Designing a minibinder against Csm2

The target, the CRISPR system Cms protein Csm2 from Bacillaceae: MSEKFGQIYSSKGKGSTVQTLDGNRYKVEKYDLLSRSLSNEETVYFTLVKKRGEFFATNVYSNYAKYFKEHVLILEKCDYDEFCNQTLKYAKRLKAGGVTTSMIRKVYDQINRAKSISEIKRLRPQFAYIAGRNPDKRVTELMHILDYLAKQADRQSDTYLENIKQFMEAVVAYLKFVGDKDD

The starting design, a 64-residue minibinder: NFMDLSSKEQLKELEEMVEEYEKMLAESGDGDEDIENIIEYLKKMIKDLKEEIAEEEEEEEEEQ

Computed backbone of the complex, before any changes:
Amino acid sequence: MSEKFGQIYSSKGKGSTVQTLDGNRYKVEKYDLLSRSLSNEETVYFTLVKKRGEFFATNVYSNYAKYFKEHVLILEKCDYDEFCNQTLKYAKRLKAGGVTTSMIRKVYDQINRAKSISEIKRLRPQFAYIAGRNPDKRVTELMHILDYLAKQADRQSDTYLENIKQFMEAVVAYLKFVGDKDD
Amino acid sequence: NFMDLSSKEQLKELEEMVEEYEKMLAESGDGDEDIENIIEYLKKMIKDLKEEIAEEEEEEEEEQ
Repeated sequence: MSEKFGQIYSSKGKGSTVQTLDGNRYKVEKYDLLSRSLSNEETVYFTLVKKRGEFFATNVYSNYAKYFKEHVLILEKCDYDEFCNQTLKYAKRLKAGGVTTSMIRKVYDQINRAKSISEIKRLRPQFAYIAGRNPDKRVTELMHILDYLAKQADRQSDTYLENIKQFMEAVVAYLKFVGDKDD
Repeated sequence: NFMDLSSKEQLKELEEMVEEYEKMLAESGDGDEDIENIIEYLKKMIKDLKEEIAEEEEEEEEEQ
């Protein structure tokens, strides 16, 4: 089934729904990653799944995550100005969500020092650990993106490695630019 | 630091975290989607990490 998008609506203690532009509403069955990174009314992407005659939204994720999941591994083929614009917007989202460069510095340093995609894949437990310890912060979304990239990347690709490094370098640089405070 | 831990120590930390979340789920009721999503994600990573540890142990045995 093709991917769709809509606005997510959540109620405390209740499930979420996604509303498409044509006015259809779908209950969320499953999120692609932690739902706590999604704000009410934000644009999300999802797939439909049919259960017991009813359609549900599944694999729900943010518009920000969509861009990076689709472009980081092929960054050398992408419009670099658009990548920078998207990363600046993302840094503002991270800052608004309480993320500081200090929170992600060790992960960034380890990614920057990695010599192979295999070394990046070895960091996946760290991504999960950070996400699990910080469920109320937008850092969980960043760890989800990194985990996705690490999982999808071919172990043999020097290009994918460089692209992942450029992504993290840009995230950190723009996070500093938007005025986060180091701890 | 979690980053300085061995793979087996990292696995233990993640398993303990799942136990903590499962306890929170039981206290808040089984319908907390946010807690369920975290548990599912952590369990998936635990499974992957167990497989990597098993592969490393097989490679070390073959080299000996």

The site was largely helical. Target P125, A128, Y129 and G132 offered a mostly nonpolar surface, with target loop residues L33, L34 and P135 nearby. Around it lay the target's positively charged K30, R36, K106, R122, R124 and R133. The binder met this surface with an N-terminal loop and two helices.

All structures and outcomes here were computed, with effects judged by comparing modelled interfaces, and none was measured. Each trial made substitutions in the template, meaning the best design so far. Target residues are labelled as such, and all others belong to the binder.

Trial 1. F2->L, E33->K, D48->E and L49->T made predicted binding much weaker. In the template, F2 rested against target P125, Q126 and Y129, L49 touched target P125, and D48 formed a salt bridge with target R124. The variant could not be placed reliably, but shrinking two hydrophobic side chains around the same proline may have been costly.

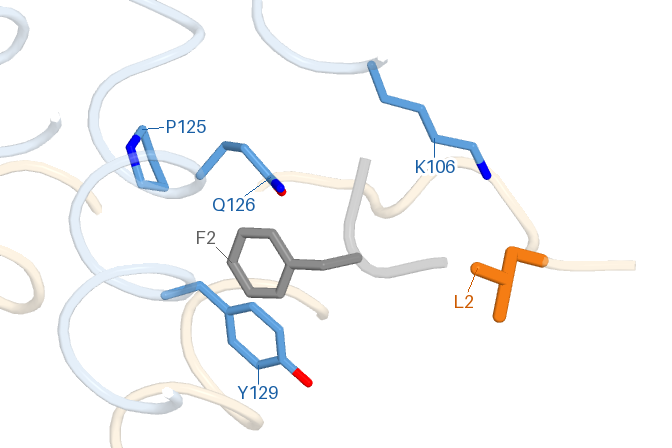
F2->L on the template's pose, with the old side chain gray, the new one orange, and target K106, P125, Q126 and Y129 blue. The close-ups each come from a single predicted structure, whose polar contacts are dashed; a bond that most other predictions lack is treated as absent in the text.

Trial 2. With L14->E, E20->M, N37->D and L42->F, the design came out far behind in the prediction. No dependable pose emerged. Glutamate put a charge where L14 had met target Y129, methionine could not keep E20's salt bridge to target R133, and phenylalanine may have crowded target A128.

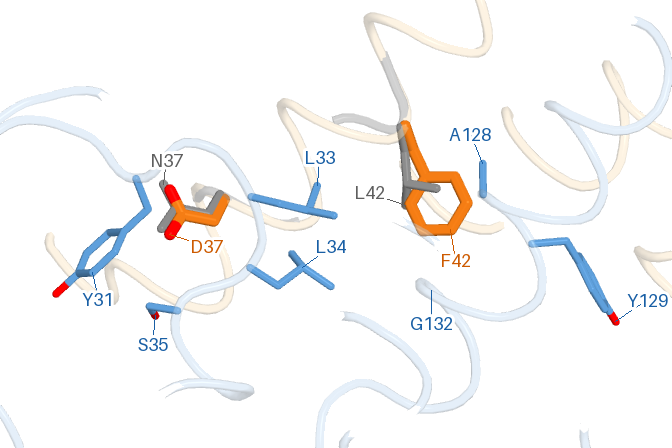
N37->D and L42->F on the template's pose, near target Y31, L33 and A128.

Trial 3. The pair N1->D and F2->N was predicted to weaken binding greatly. N1 had hydrogen-bonded to target K106, and the new contacts were uncertain. A small, polar asparagine is probably a poor stand-in for the ring that covered target P125 and Y129.

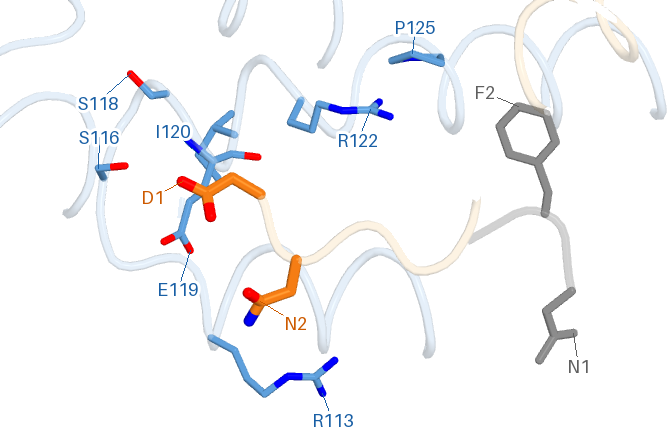
F2->N and N1->D on the template's pose, with target E119, R122 and P125.

Trial 4. F2->Y with N37->G gave a far poorer predicted binder. Its position on the target was unresolved. Tyrosine kept the ring but added a hydroxyl that can be costly to bury. N37 had only grazed the target loop around L33, though glycine there could have destabilized the binder's second helix.

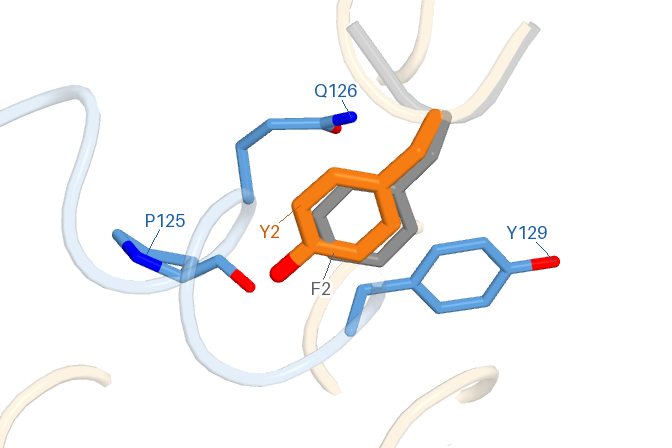
F2->Y on the template's pose, beside target P125, Q126 and Y129.

Trial 5. After F2->I, Y21->K and I38->L, predicted binding was reduced. I2 still reached target Y129 but lost target P125 and Q126, while L38 traded target L34 and P135 for target G132. K21 preserved the hydrogen bond to that glycine's backbone, but S7 lost its bond to target R122. Thinner coverage of the two prolines may explain the decline.

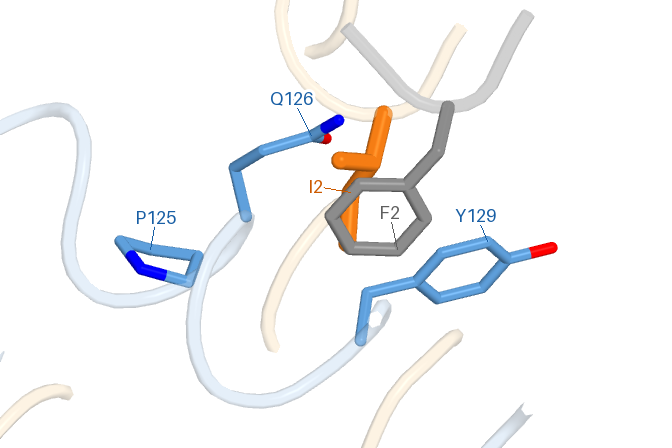
F2->I beside target P125, Q126 and Y129.

Trial 6. Combining N1->L, S7->G, M17->E and E40->M left predicted binding much weaker. These removed the side chains that had made polar links to target K106, R122 and K30, and put a charge where M17 lay across target Y129, G132 and R133. Without a trustworthy pose, the cause stayed open.

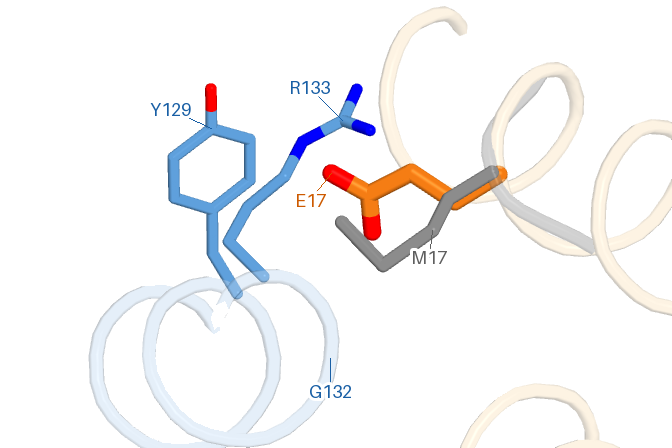
M17->E on the template's pose, near target Y129, G132 and R133.

Trial 7. E33->D and E52->W were predicted to strengthen binding. E52 had hardly reached the target, whereas W52 lay against target R122 and P125. A broad aromatic ring suits both arginine and proline, making it a plausible source of the gain, although it was not tested alone. D33 stayed peripheral, N37 gained a hydrogen bond to the backbone of target Y31, and S7 lost its bond to target R122. This design became the template.

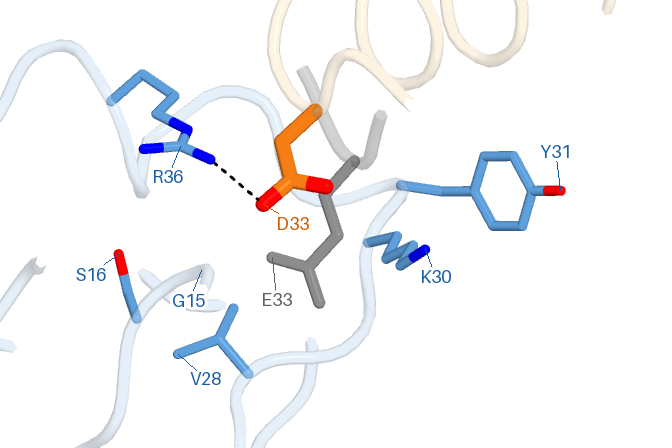
E33->D with target G15, S16 and Y31.

Trial 8. F2->M, M3->A and I38->Y sharply reduced predicted binding. Y38 made new hydrogen bonds to the backbone of target A128 and G132, but left target P135. In the binder's loop, M2 lost target Y129, and A3 lost target L123 and Q126. The added hydrogen bonds apparently could not repay the lost packing.

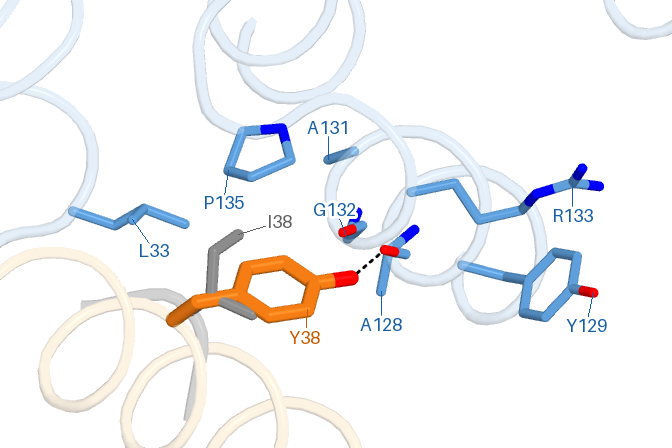
I38->Y among target L33, A128, A131, G132 and P135.

Trial 9. The variant carrying Q10->F, N37->H and L42->K fell far behind in the prediction. It had no reliable placement. Lysine brought a charge to the nonpolar contact between L42 and target A128, a likely penalty, and histidine may have disturbed N37's hydrogen bond to target Y31.

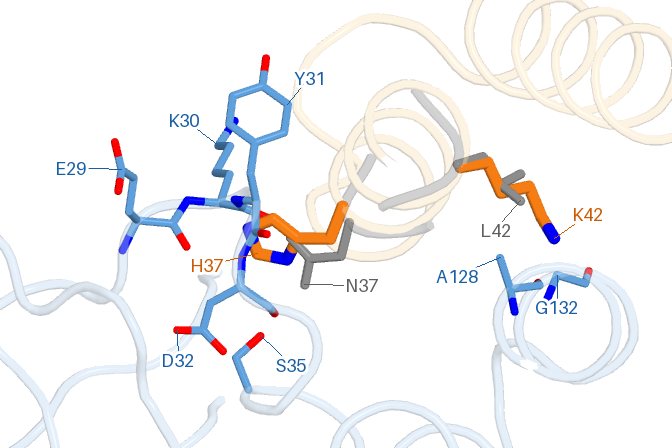
N37->H and L42->K on the template's pose, near target Y31, A128 and G132.

Trial 10. E36->K, I38->G and Y41->M produced a much poorer predicted binder. Glycine gave up I38's packing against target L33 and P135, and M41 exchanged target A128 and A131 for target H144. The binder shifted, and although K36 reached target Y31 and other contacts formed, D34 lost its salt bridge to target R36. The original side chains may have helped seat the second helix.

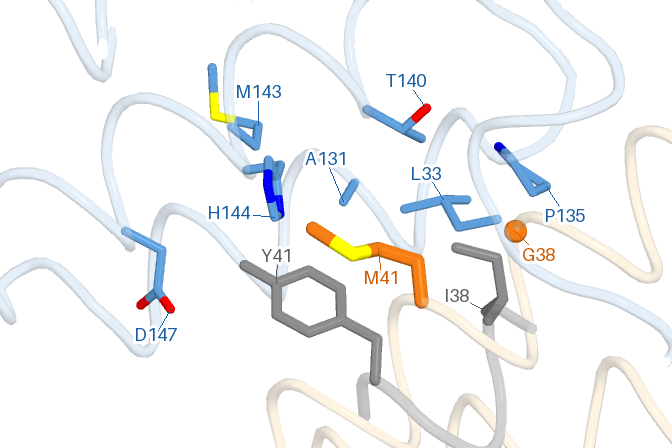
Y41->M and I38->G with target L33, A131, P135 and H144.

Trial 11. With M17->F, E36->Y, E40->T and L42->A, predicted binding was far weaker. The new contacts could not be trusted. Neither glutamate had engaged the target much in this template, so the likelier causes were a rigid ring where M17 had met target Y129 and G132, or a gap where L42 had met target A128.

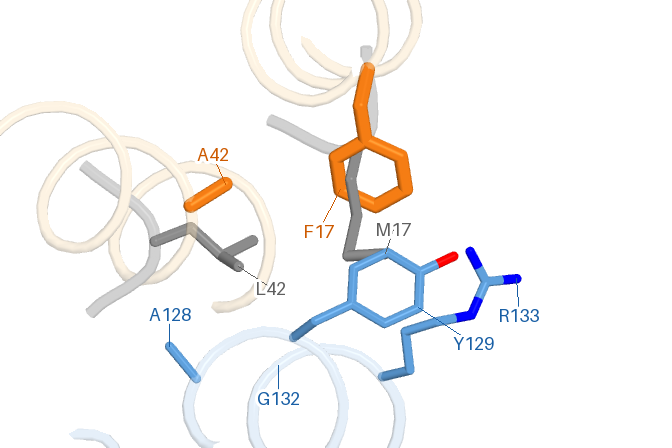
M17->F and L42->A beside target A128, Y129, G132 and R133.

Trial 12. With M17->V, Y41->F and M45->S, the design came out ahead in the prediction. V17 retained methionine's partners. F41 kept target L33, A128 and A131 and added target H144 and D147, while S45 largely withdrew from target R124, P125 and A128. L14 gained target P125 and A128, and Y21 gained target P135, though W52 lost target P125. Smaller side chains may together have let the helices settle more snugly. All three substitutions entered the template.

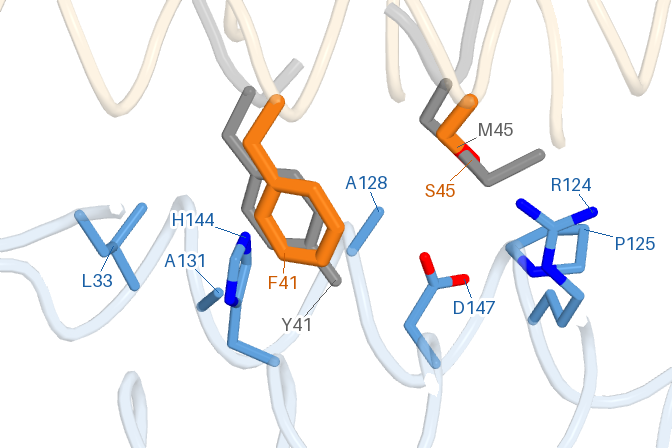
Y41->F and M45->S with target L33, P125, A128, H144 and D147.

Trial 13. F2->L, Q10->M, F41->M and L42->G were predicted to weaken binding severely. The set removed two well-connected rings, along with the leucine that covered target A128 and G132. No clear pose remained, plausibly because so much hydrophobic surface disappeared at once.

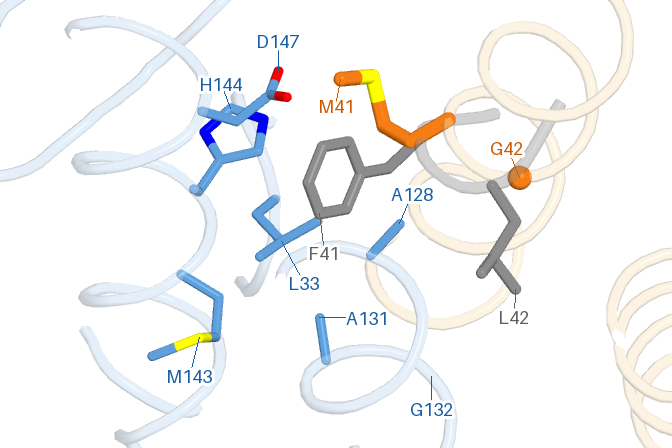
F41->M and L42->G on the template's pose, near target L33, A128, G132 and H144.

Trial 14. Following F2->P, L14->V, D34->S and L49->I, predicted binding was greatly reduced. D34 had hydrogen-bonded to target S35 and paired with target R36, a charge interaction that serine cannot supply. The other three positions had all touched target P125. Either region could have suffered, and the pose was too uncertain to tell.

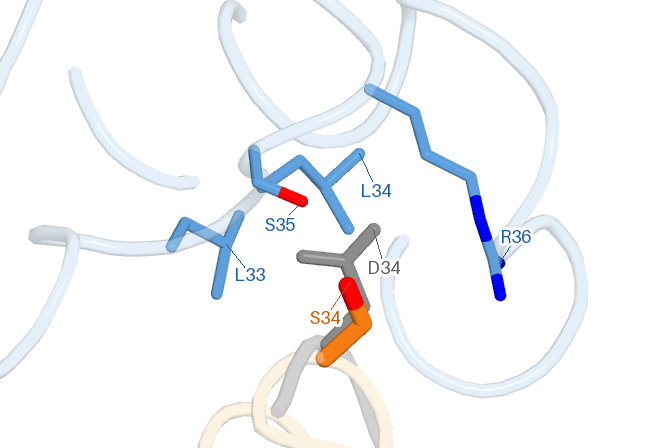
D34->S on the template's pose, beside target L34, S35 and R36.

Trial 15. F2->A, E13->Q, E40->I and S45->A yielded a far poorer predicted binder. Its placement was unclear. Since E13 and S45 had only brushed the target, suspicion fell on the loss of F2's ring and of E40's salt bridge to target K30.

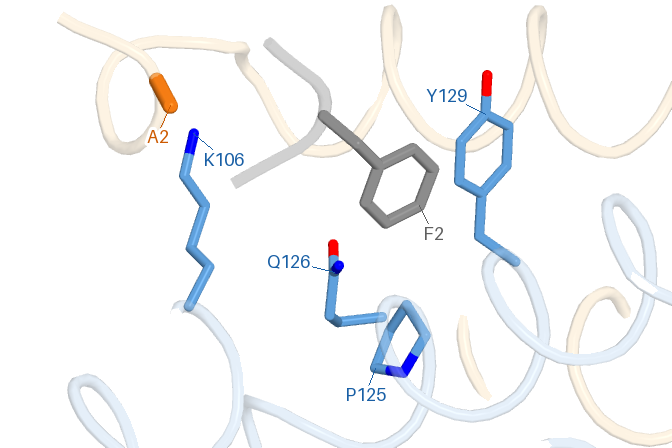
F2->A on the template's pose, near target P125, Q126 and Y129.

Trial 16. N37->A together with I38->A made predicted binding much weaker. A37 lost asparagine's hydrogen bonds to the backbone of target Y31 and L33. A38 still touched target P135 but no longer reached target L34. Shortening both neighbours probably loosened the hold on this target loop.

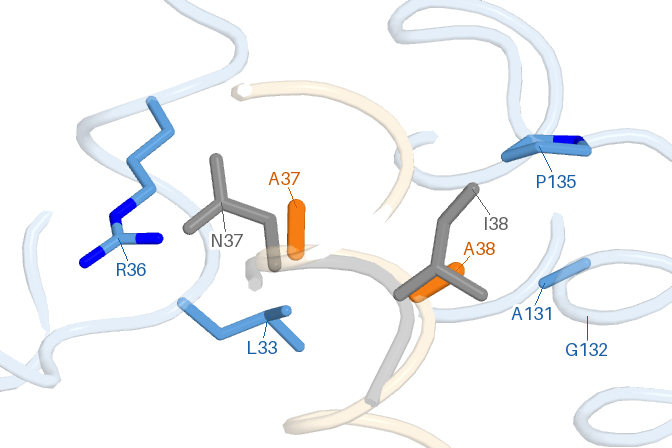
N37->A and I38->A near target L33, R36 and P135, with the template laid onto the variant's pose.

Trial 17. After Y21->N, E22->Q, N37->A and L49->F, predicted binding was improved. F49 kept target P125 and added target R122, perhaps another good match between a ring and that pair. N21 maintained the hydrogen bond to the backbone of target G132, M24 took over contact with target P135, and D48 settled against target R124. Q22 had no lasting contact. A37 again lacked the hydrogen bonds but rested on target L33, suggesting that I38->A, alone or in combination, had been the trouble in trial 16. This variant became the template.

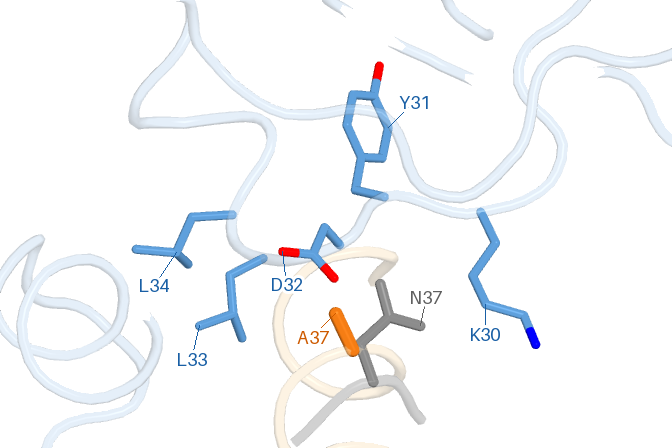
N37->A beside target Y31, L33 and L34.

Trial 18. D33->Y and W52->Y left predicted binding essentially unchanged. Y33 touched target Y31 as aspartate had, and Y52 replaced tryptophan against target R122, so either ring may serve there. The template was kept.

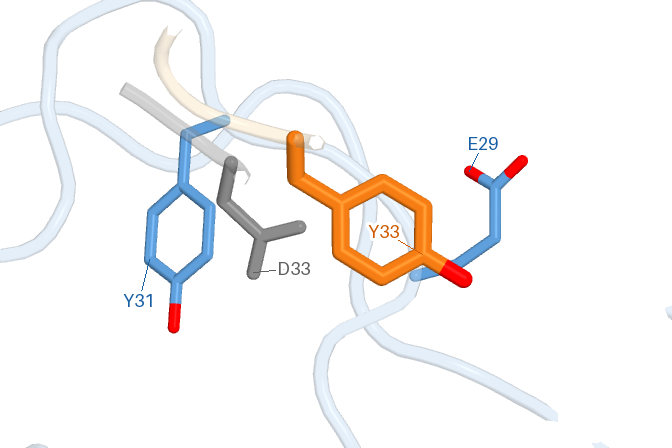
D33->Y with target E29 and Y31.

The best design came from trial 17, with a confidently modelled interface and far stronger predicted binding than the start. It carried M17->V, Y21->N, E22->Q, E33->D, N37->A, Y41->F, M45->S, L49->F and E52->W.

Its sequence: NFMDLSSKEQLKELEEVVEENQKMLAESGDGDDDIEAIIEFLKKSIKDFKEWIAEEEEEEEEEQ

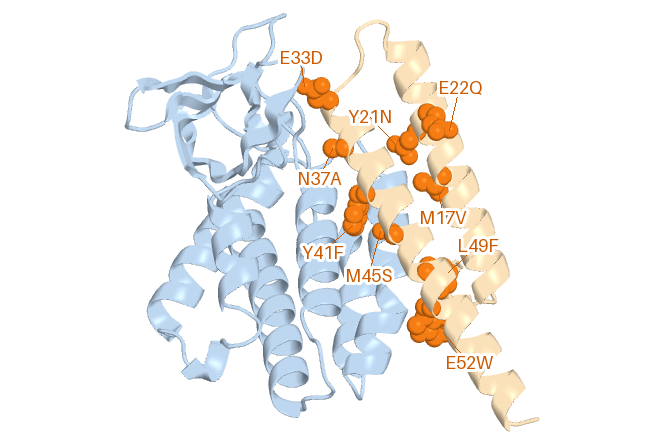
The final complex, with the target pale blue, the binder pale orange and side chains that differ from the start as orange spheres.

For this target, the predictions favored a hydrophobic face along the stretch from target P125 to P135, built from F2, L14, V17, I38, F41 and L42. Every variant that replaced F2, I38 or L42 fell behind, even with chemically similar residues. Because substitutions always came in groups, the preference for phenylalanine at 2 and branched aliphatic side chains at 38 and 42 is an inference. Aromatic rings at 49 and 52 appeared to suit target R122, while smaller residues were accommodated at 17, 21, 37 and 45.

Around that face, the favored designs kept a hydrogen-bond donor at 21 for the backbone of target G132, and aspartates at 34 and 48 for target R36 and R124. The predictions argued against charges at 14, 17 and 42, glycine in the contacting helices, and giving up nonpolar packing in the N-terminal loop.